# Mutational analysis of an antibody Fv against a Thermococcus SpoVT/AbrB protein

The starting design is an antibody Fv modelled against a predicted SpoVT/AbrB-family transcription regulator from Thermococcus, with its heavy-chain loops lying across a target helix and neighbouring strands. All structures and changes in binding described here are computational predictions, not laboratory measurements.

Target: MKETKEPLAKFQAKMNKDGRVSLPKQIKDVLELESDDYLKVIIRKIKAKKDEGIIYVYGQEFAILRVGVRGYVVVPQKVRRQLKLKPDDSVEIVILDYYPSTTDPQNIGKLTEATRFKYLFSPETGDPNGTRKYAEVVS

Starting design: VH: EVQLAESGGGLVQPGGSLRLSCAASGFEVEYILMHWVRQVTGNGLEWVSTILLRGKTHYSDSVKGRFTVSRENAKNALFLQINGLRAGDTAVYYCARDTYENLFTLALWGRGTLVTVSS VL: DIQMTQSPSSLSASLGDRVTITCRASQTIDNDLNWYQQKPGKAPKLLIYGANNLEIGVPSRFSGSGSGTDFTLTISSLQPEDFATYYCQQQYSTPLVTFGQGTRLEIK

Modelled complex:
Amino acid sequence: MKETKEPLAKFQAKMNKDGRVSLPKQIKDVLELESDDYLKVIIRKIKAKKDEGIIYVYGQEFAILRVGVRGYVVVPQKVRRQLKLKPDDSVEIVILDYYPSTTDPQNIGKLTEATRFKYLFSPETGDPNGTRKYAEVVS
Amino acid sequence: EVQLAESGGGLVQPGGSLRLSCAASGFEVEYILMHWVRQVTGNGLEWVSTILLRGKTHYSDSVKGRFTVSRENAKNALFLQINGLRAGDTAVYYCARDTYENLFTLALWGRGTLVTVSS
Amino acid sequence: DIQMTQSPSSLSASLGDRVTITCRASQTIDNDLNWYQQKPGKAPKLLIYGANNLEIGVPSRFSGSGSGTDFTLTISSLQPEDFATYYCQQQYSTPLVTFGQGTRLEIK
């Protein structure tokens, strides 16, 4: 199955009680992100098993996020409900595209229903940089 | 299959120019950081240039003003125009692909292309 | 620019030895340090990213440690295939990238 465009970047972080996730400095720099820019993303609920070197993926959802003035993004409440995310749960944010703050959000395109990303990040093909192993947890 | 292949190296006179190419397969160069790194025979690695995701370019001081990195998305390729060549520019030139995480981590390298500047 | 200084410049060691290579940054770079292995005639290969995370497929005898300005690459039991030159690289002052000068490891 042919995957869509490859991600621009991805990172793992803990979600705080307000649904906020901090963007790493390097991602902000590389994408030249400014306040109120938009990110088209996949948000994954994950658990990292350090002793196994595997990231377990419990689910994923598409979202459009707005970059906050202090470099945060907020996981939408609908996405938090769909993924059953609680404060301090770990997420992976996979950035698919970005848009300047002047972009009309309606022009970014509609989110499609969440799809599994195993073909993009399968254990056999791996992350192209080779930094992570993934396993999908089916409930 | 994710691969990088450099070409365009060769023998050139001081003051001359070459255009180095890096063909990518298995991913799209438009959506990832790409780098040029060079290595003088028997010496260490020296970063040369990076093109950012939005197309902004950065260069080491040693090549700034003489080298130009670019990409052509239709060809899925990265290029390095190297002008005003000096003896000190003799090196193997590698293109390298970044990671999606821990950016500025060069996880995939080509085999390199040799540039020789003869006097 | 952030300068990266490796020690030693070269060393010889016997099979089975524990080998330690150090890398010092001219200022704090937190954990923004990568290690590469380069065998003769080959392109460099990523070993360790973010100071202490092993790249996939890298043998577990390799490990990285340190933070701030002082970093260490360790090979716990030297194997014949570990003959190579090792480079550290900072990713703190991006987009500027700086490599250490390299450490050449020779097997006795």

Binder residues carry H: (heavy chain) or L: (light chain), and target residues have no prefix. Numbering is sequential along each chain and follows no antibody scheme.

H:L33, H:L53, H:L103 and H:F104 gather around V30 on the helix. Beside them, H:R54 hydrogen-bonds to Y98 and the E32 backbone. In CDR-H3, H:Y100 pairs backbone to backbone with K10, and H:E101 forms a salt bridge with R132. The light chain reaches Q26 and T131.

## Step 1: H:L53Y, L:D32E, L:T94I

H:L53 rests against L8, V30 and L31, while L:D32 grazes Q26 and L:T94 lightly meets Q26 and D29. With all three mutated, predicted binding is much weaker, and no reliable pose emerges. Tyrosine may be too bulky for the hydrophobic patch, although the light-chain mutations could also be responsible.

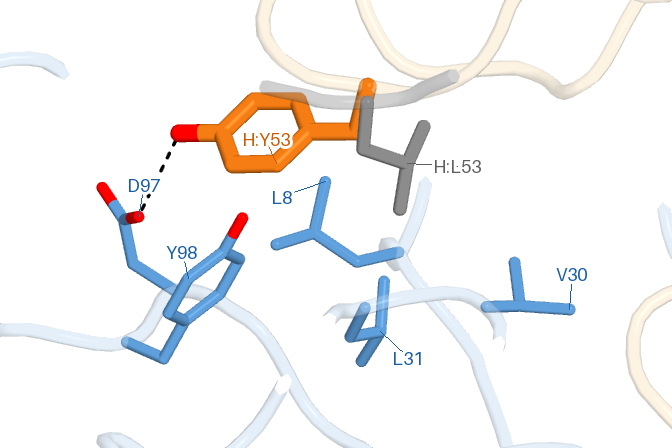
H:L53Y near L8, V30 and L31, with the old side chain gray, the new one orange and target residues blue. Each close-up shows one of several predicted models, with close polar atoms joined by dashes; the description keeps to bonds found in a majority of the models.

## Step 2: H:L53T, H:R54G, H:L103P

H:L53 covers the L8 patch, H:R54 engages E32 and Y98, and H:L103 lies along Q26, I27 and V30. The combination is predicted to be severely damaging, leaving the complex poorly defined. All three side chains lose reach, and proline may also distort CDR-H3.

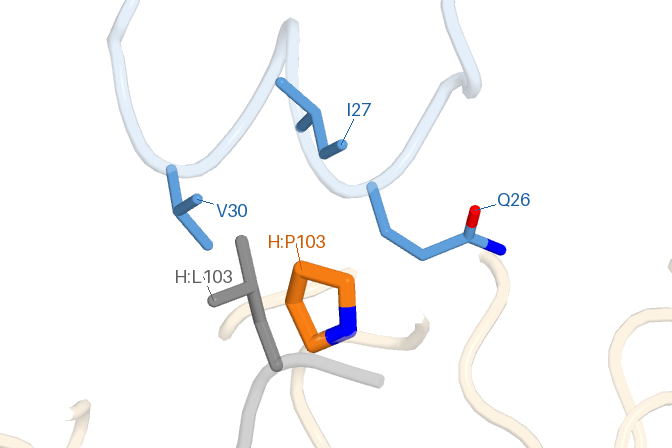
H:L103P beside target residues Q26, I27 and V30.

## Step 3: H:L52D, L:I56S

H:L52 brushes D29, V30 and E32, whereas L:I56 has no consistent partner. This variant is predicted to bind more weakly and cannot be placed with confidence. Repulsion between the new aspartate and the acidic D29 and E32 is one plausible cause.

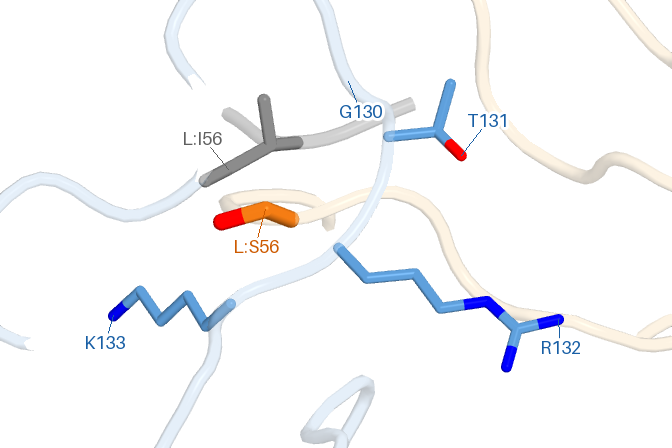
L:I56S with target residues G130 to K133.

## Step 4: H:L33G, H:T99S, H:A107E

H:L33 contacts V30, H:T99 just reaches N129, and H:A107 makes no lasting target contact. Predicted binding is sharply reduced, with no dependable pose, so the starting sequence remains the working design. Glycine may uncover V30, or the other mutations may disturb CDR-H3.

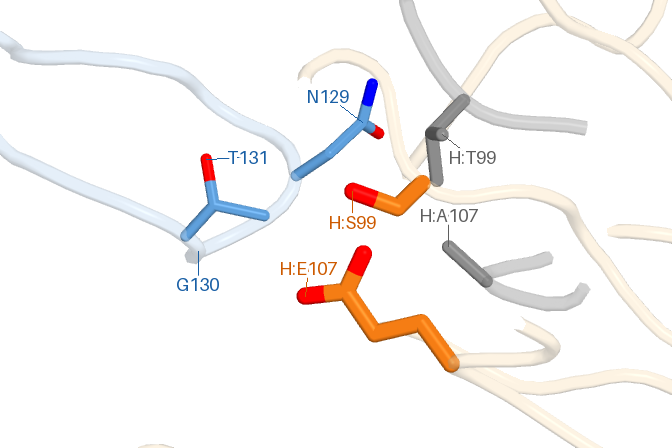
H:A107E and H:T99S with target residues N129, G130 and T131.

## Step 5: H:L52V

The leucine at the fringe of D29, V30 and E32 becomes a shorter, β-branched valine. Predicted binding is stronger, and H:L52V enters the working design.

Valine itself only skims V30, L31 and Y98, but its neighbours rearrange. H:R54 leaves E32 for a salt bridge with D97 and a hydrogen bond to the Y98 backbone. H:K56 bonds to the L31 backbone, and H:L53 releases V30. The benefit therefore seems indirect, arising from how CDR-H2 settles.

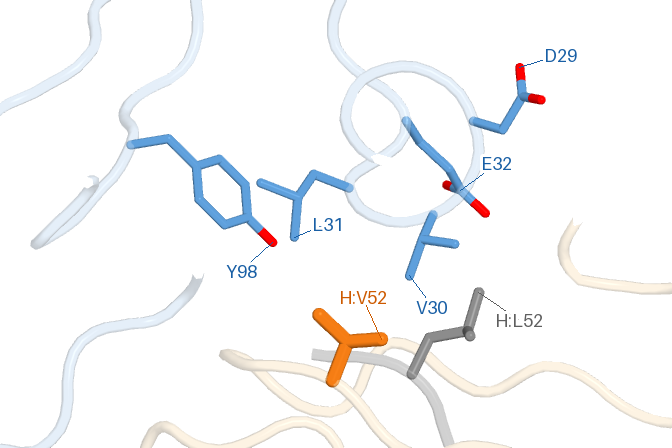
H:L52V with target residues D29 to E32 and Y98.

## Step 6: H:L53Q, H:E101R

H:L53 now sits against L8 and Y98, and H:E101 forms a salt bridge with K10 close to the acidic E92 and D127. The double mutant is predicted to bind far worse, and its placement is uncertain. Despite those nearby acids, arginine may be repelled by K10, while glutamine brings polarity to a hydrophobic contact.

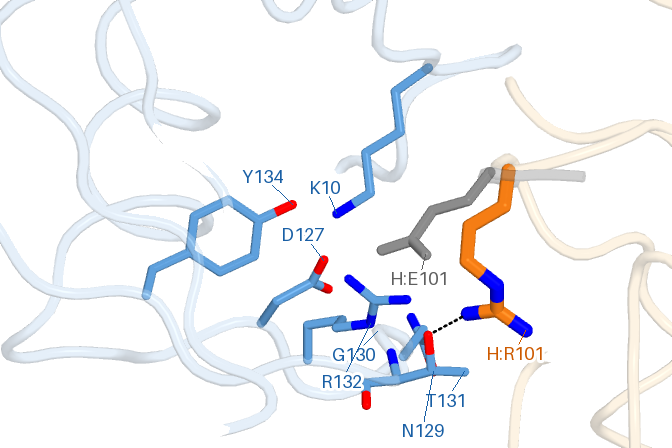
H:E101R near target residues K10, D127 and R132.

## Step 7: H:R54F, H:F104N

H:R54 holds D97 and the Y98 backbone, and H:F104 leans on V30. Replacing both is predicted to be highly damaging and yields no trustworthy pose. Each mutation plausibly mismatches its site: phenylalanine cannot form a salt bridge, and asparagine is a poor partner for valine.

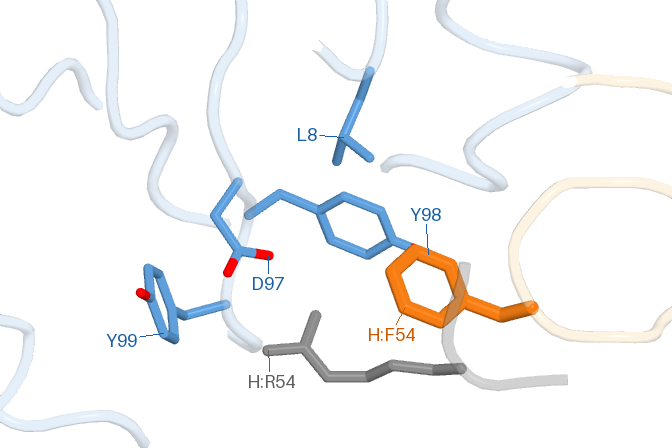
H:R54F with target residues L8, D97 and Y98.

## Step 8: H:L33Y, H:E101L

H:L33 touches V30, and H:E101 pairs with the charge of K10. Predicted binding is reduced. The new tyrosine contacts L8 and bonds to its backbone instead of covering V30, while leucine stays against K10 without a salt bridge. H:Y100 gains a bond to the P7 backbone, but H:R54 and H:K56 lose their bonds to the target backbone. The losses apparently outweigh the gains.

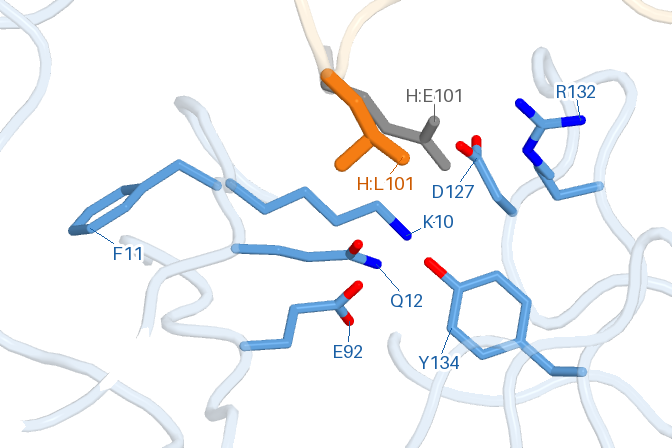
H:E101L among target residues K10, E92, D127 and R132.

## Step 9: H:L53I

H:L53, which contacts L8 and Y98 and bonds to Y98 through its own backbone, is exchanged for its isomer. The result is predicted to bind more weakly. Isoleucine keeps only L8. The H:K56 bond to L31, the H:H58 bond to V30 and the H:E101 salt bridge also disappear, suggesting that in this background the altered branching unsettles the wider interface.

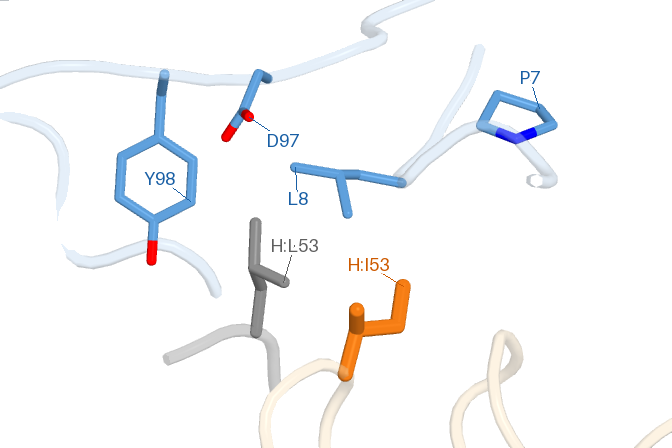
H:L53I beside target residues L8 and Y98.

## Step 10: H:F27I, H:I32G, L:D32R

H:F27 grazes E6 and N129, H:I32 has no stable target contact, and L:D32 now hydrogen-bonds to Q26. Predicted binding is far weaker, without a well-defined complex. Arginine may disrupt the Q26 bond, or the heavy-chain mutations may loosen CDR-H1.

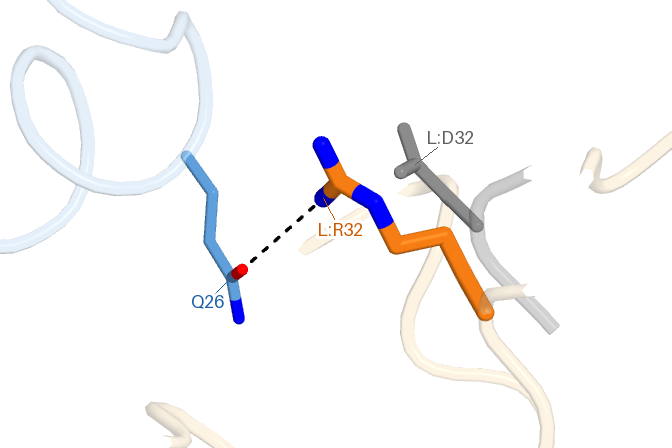
L:D32R next to target residue Q26.

## Step 11: H:E101N, L:Y49A, L:I56H

H:E101 pairs with K10, L:Y49 hydrogen-bonds to R132, and L:I56 lies against T131 and R132. Together, the mutations are predicted to be strongly damaging. No reliable structure is available, but losing both the acid and the tyrosine probably leaves this basic region less well matched.

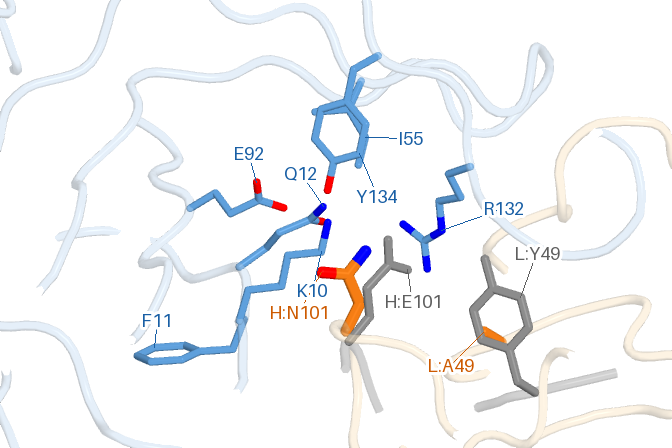
H:E101N and L:Y49A with target residues K10, E92 and R132.

## Step 12: H:I32S

H:I32, which does not consistently touch the target, becomes a small polar residue. Predicted binding is essentially unchanged, and the mutation is not retained. Serine likewise finds no steady partner, yet the pose shifts: H:L53 regains V30, and H:R54 trades its polar bonds for packing against E32 and Y98. The two arrangements appear comparably favorable.

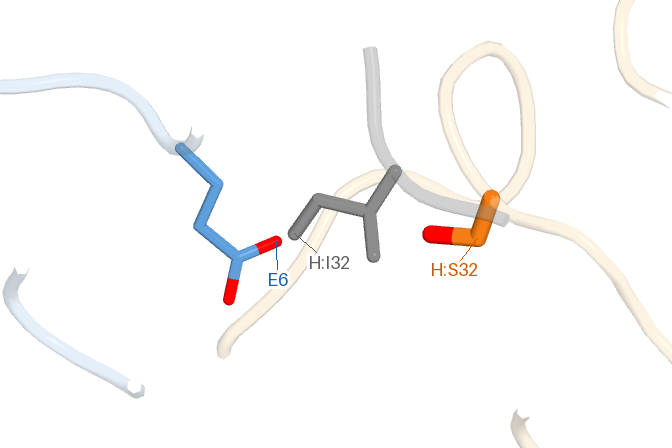
H:I32S with target residue E6.

## Step 13: H:R54F

The arginine that engages D97 and the Y98 backbone is now replaced alone. The variant is predicted to bind worse. Phenylalanine rests on Y98, which apparently does not compensate for the lost polar bonds. The decline is smaller than in step 7, implying that H:F104N adds harm there.

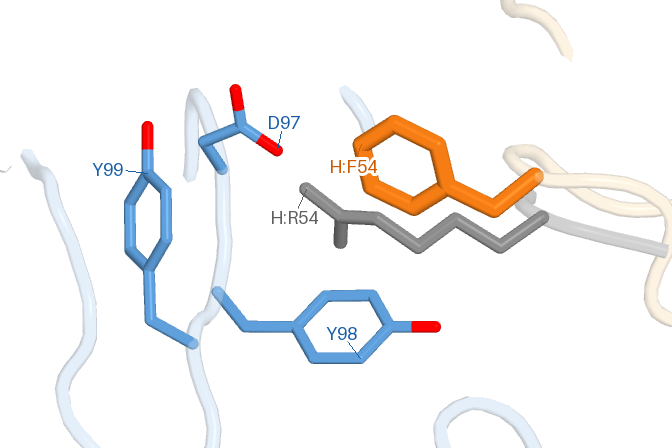
H:R54F beside target residues D97, Y98 and Y99.

## Step 14: H:Y100L, H:F104M

H:Y100 spreads over E6, P7, A9, K10 and N129, hydrogen-bonding to E6 and the K10 backbone, while H:F104 contacts V30. Predicted binding is improved, and both mutations join the working design.

Leucine preserves the K10 backbone pairing and the N129 contact, methionine still covers V30, and H:L33 gains L8. The contacts do not readily explain the improvement, and neither mutation can be credited alone.

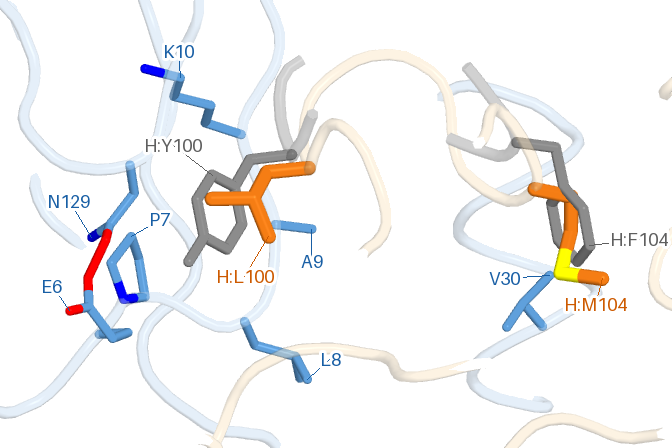
H:Y100L and H:F104M with target residues E6 to K10, V30 and N129.

## Step 15: H:Y31R, H:L53I, H:L100Y

H:Y31 touches K5, H:L53 contacts L8 and Y98, and H:L100 meets N129 and the K10 backbone. The triple mutant is predicted to bind more tightly and becomes the working design.

In a shifted pose, H:R31 lies along K5 and L8, bonds to the E6 and L96 backbones and forms a salt bridge with D97. H:R54 gives up D97 and bonds to the L31 and E32 backbones. H:I53 contacts L8 and L31, and the restored H:Y100 covers E6, P7, A9, K10 and D127 while bonding to the G130 backbone.

H:R31 may favor a pose that accommodates isoleucine, which is predicted to be damaging alone in step 9, but the individual contributions are unresolved.

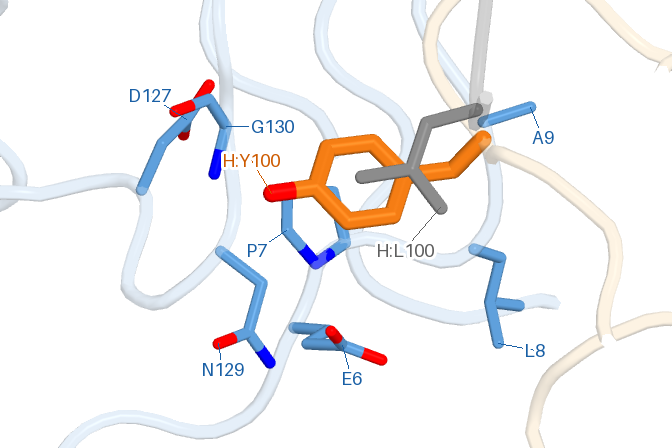
H:L100Y among target residues E6, P7, A9, D127 and G130.

## The resulting design and the target's preferences

The best design overall comes from step 15 and differs from the start by H:Y31R, H:L52V, H:L53I and H:F104M. Its predicted binding is much stronger than that of the starting design, and its interface is modelled with moderate confidence.

Final design: VH: EVQLAESGGGLVQPGGSLRLSCAASGFEVERILMHWVRQVTGNGLEWVSTIVIRGKTHYSDSVKGRFTVSRENAKNALFLQINGLRAGDTAVYYCARDTYENLMTLALWGRGTLVTVSS VL: DIQMTQSPSSLSASLGDRVTITCRASQTIDNDLNWYQQKPGKAPKLLIYGANNLEIGVPSRFSGSGSGTDFTLTISSLQPEDFATYYCQQQYSTPLVTFGQGTRLEIK

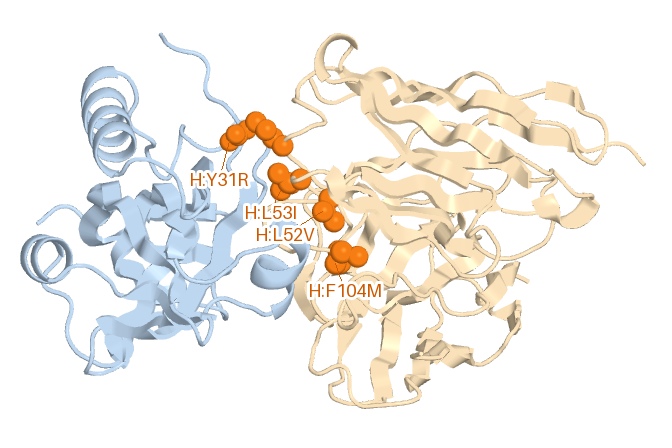
The final complex, with the target pale blue, the binder pale orange and side chains that differ from the start as orange spheres.

The predictions favor hydrophobic cover for L8, I27, V30 and L31, supplied by H:L33, H:I53 and H:L103, with a compact valine at H:52 and a nonpolar residue at H:104. The choice between leucine and isoleucine at H:53 appears to depend on the surrounding sequence.

Around this patch, they favor complementary charges: H:R31 with D97, H:R54 with D37, H:R97 with E6 and H:E101 with K10. Either tyrosine or leucine at H:100 maintains the backbone pairing with K10, while L:D32 and the L:Q91 backbone hydrogen-bond to Q26.

The clearest change to avoid is replacing H:R54 with phenylalanine. The predictions also disfavor removing the acid at H:101, adding one at H:52, and putting polar residues, glycine or proline in the hydrophobic cluster, although that evidence comes only from combined mutations.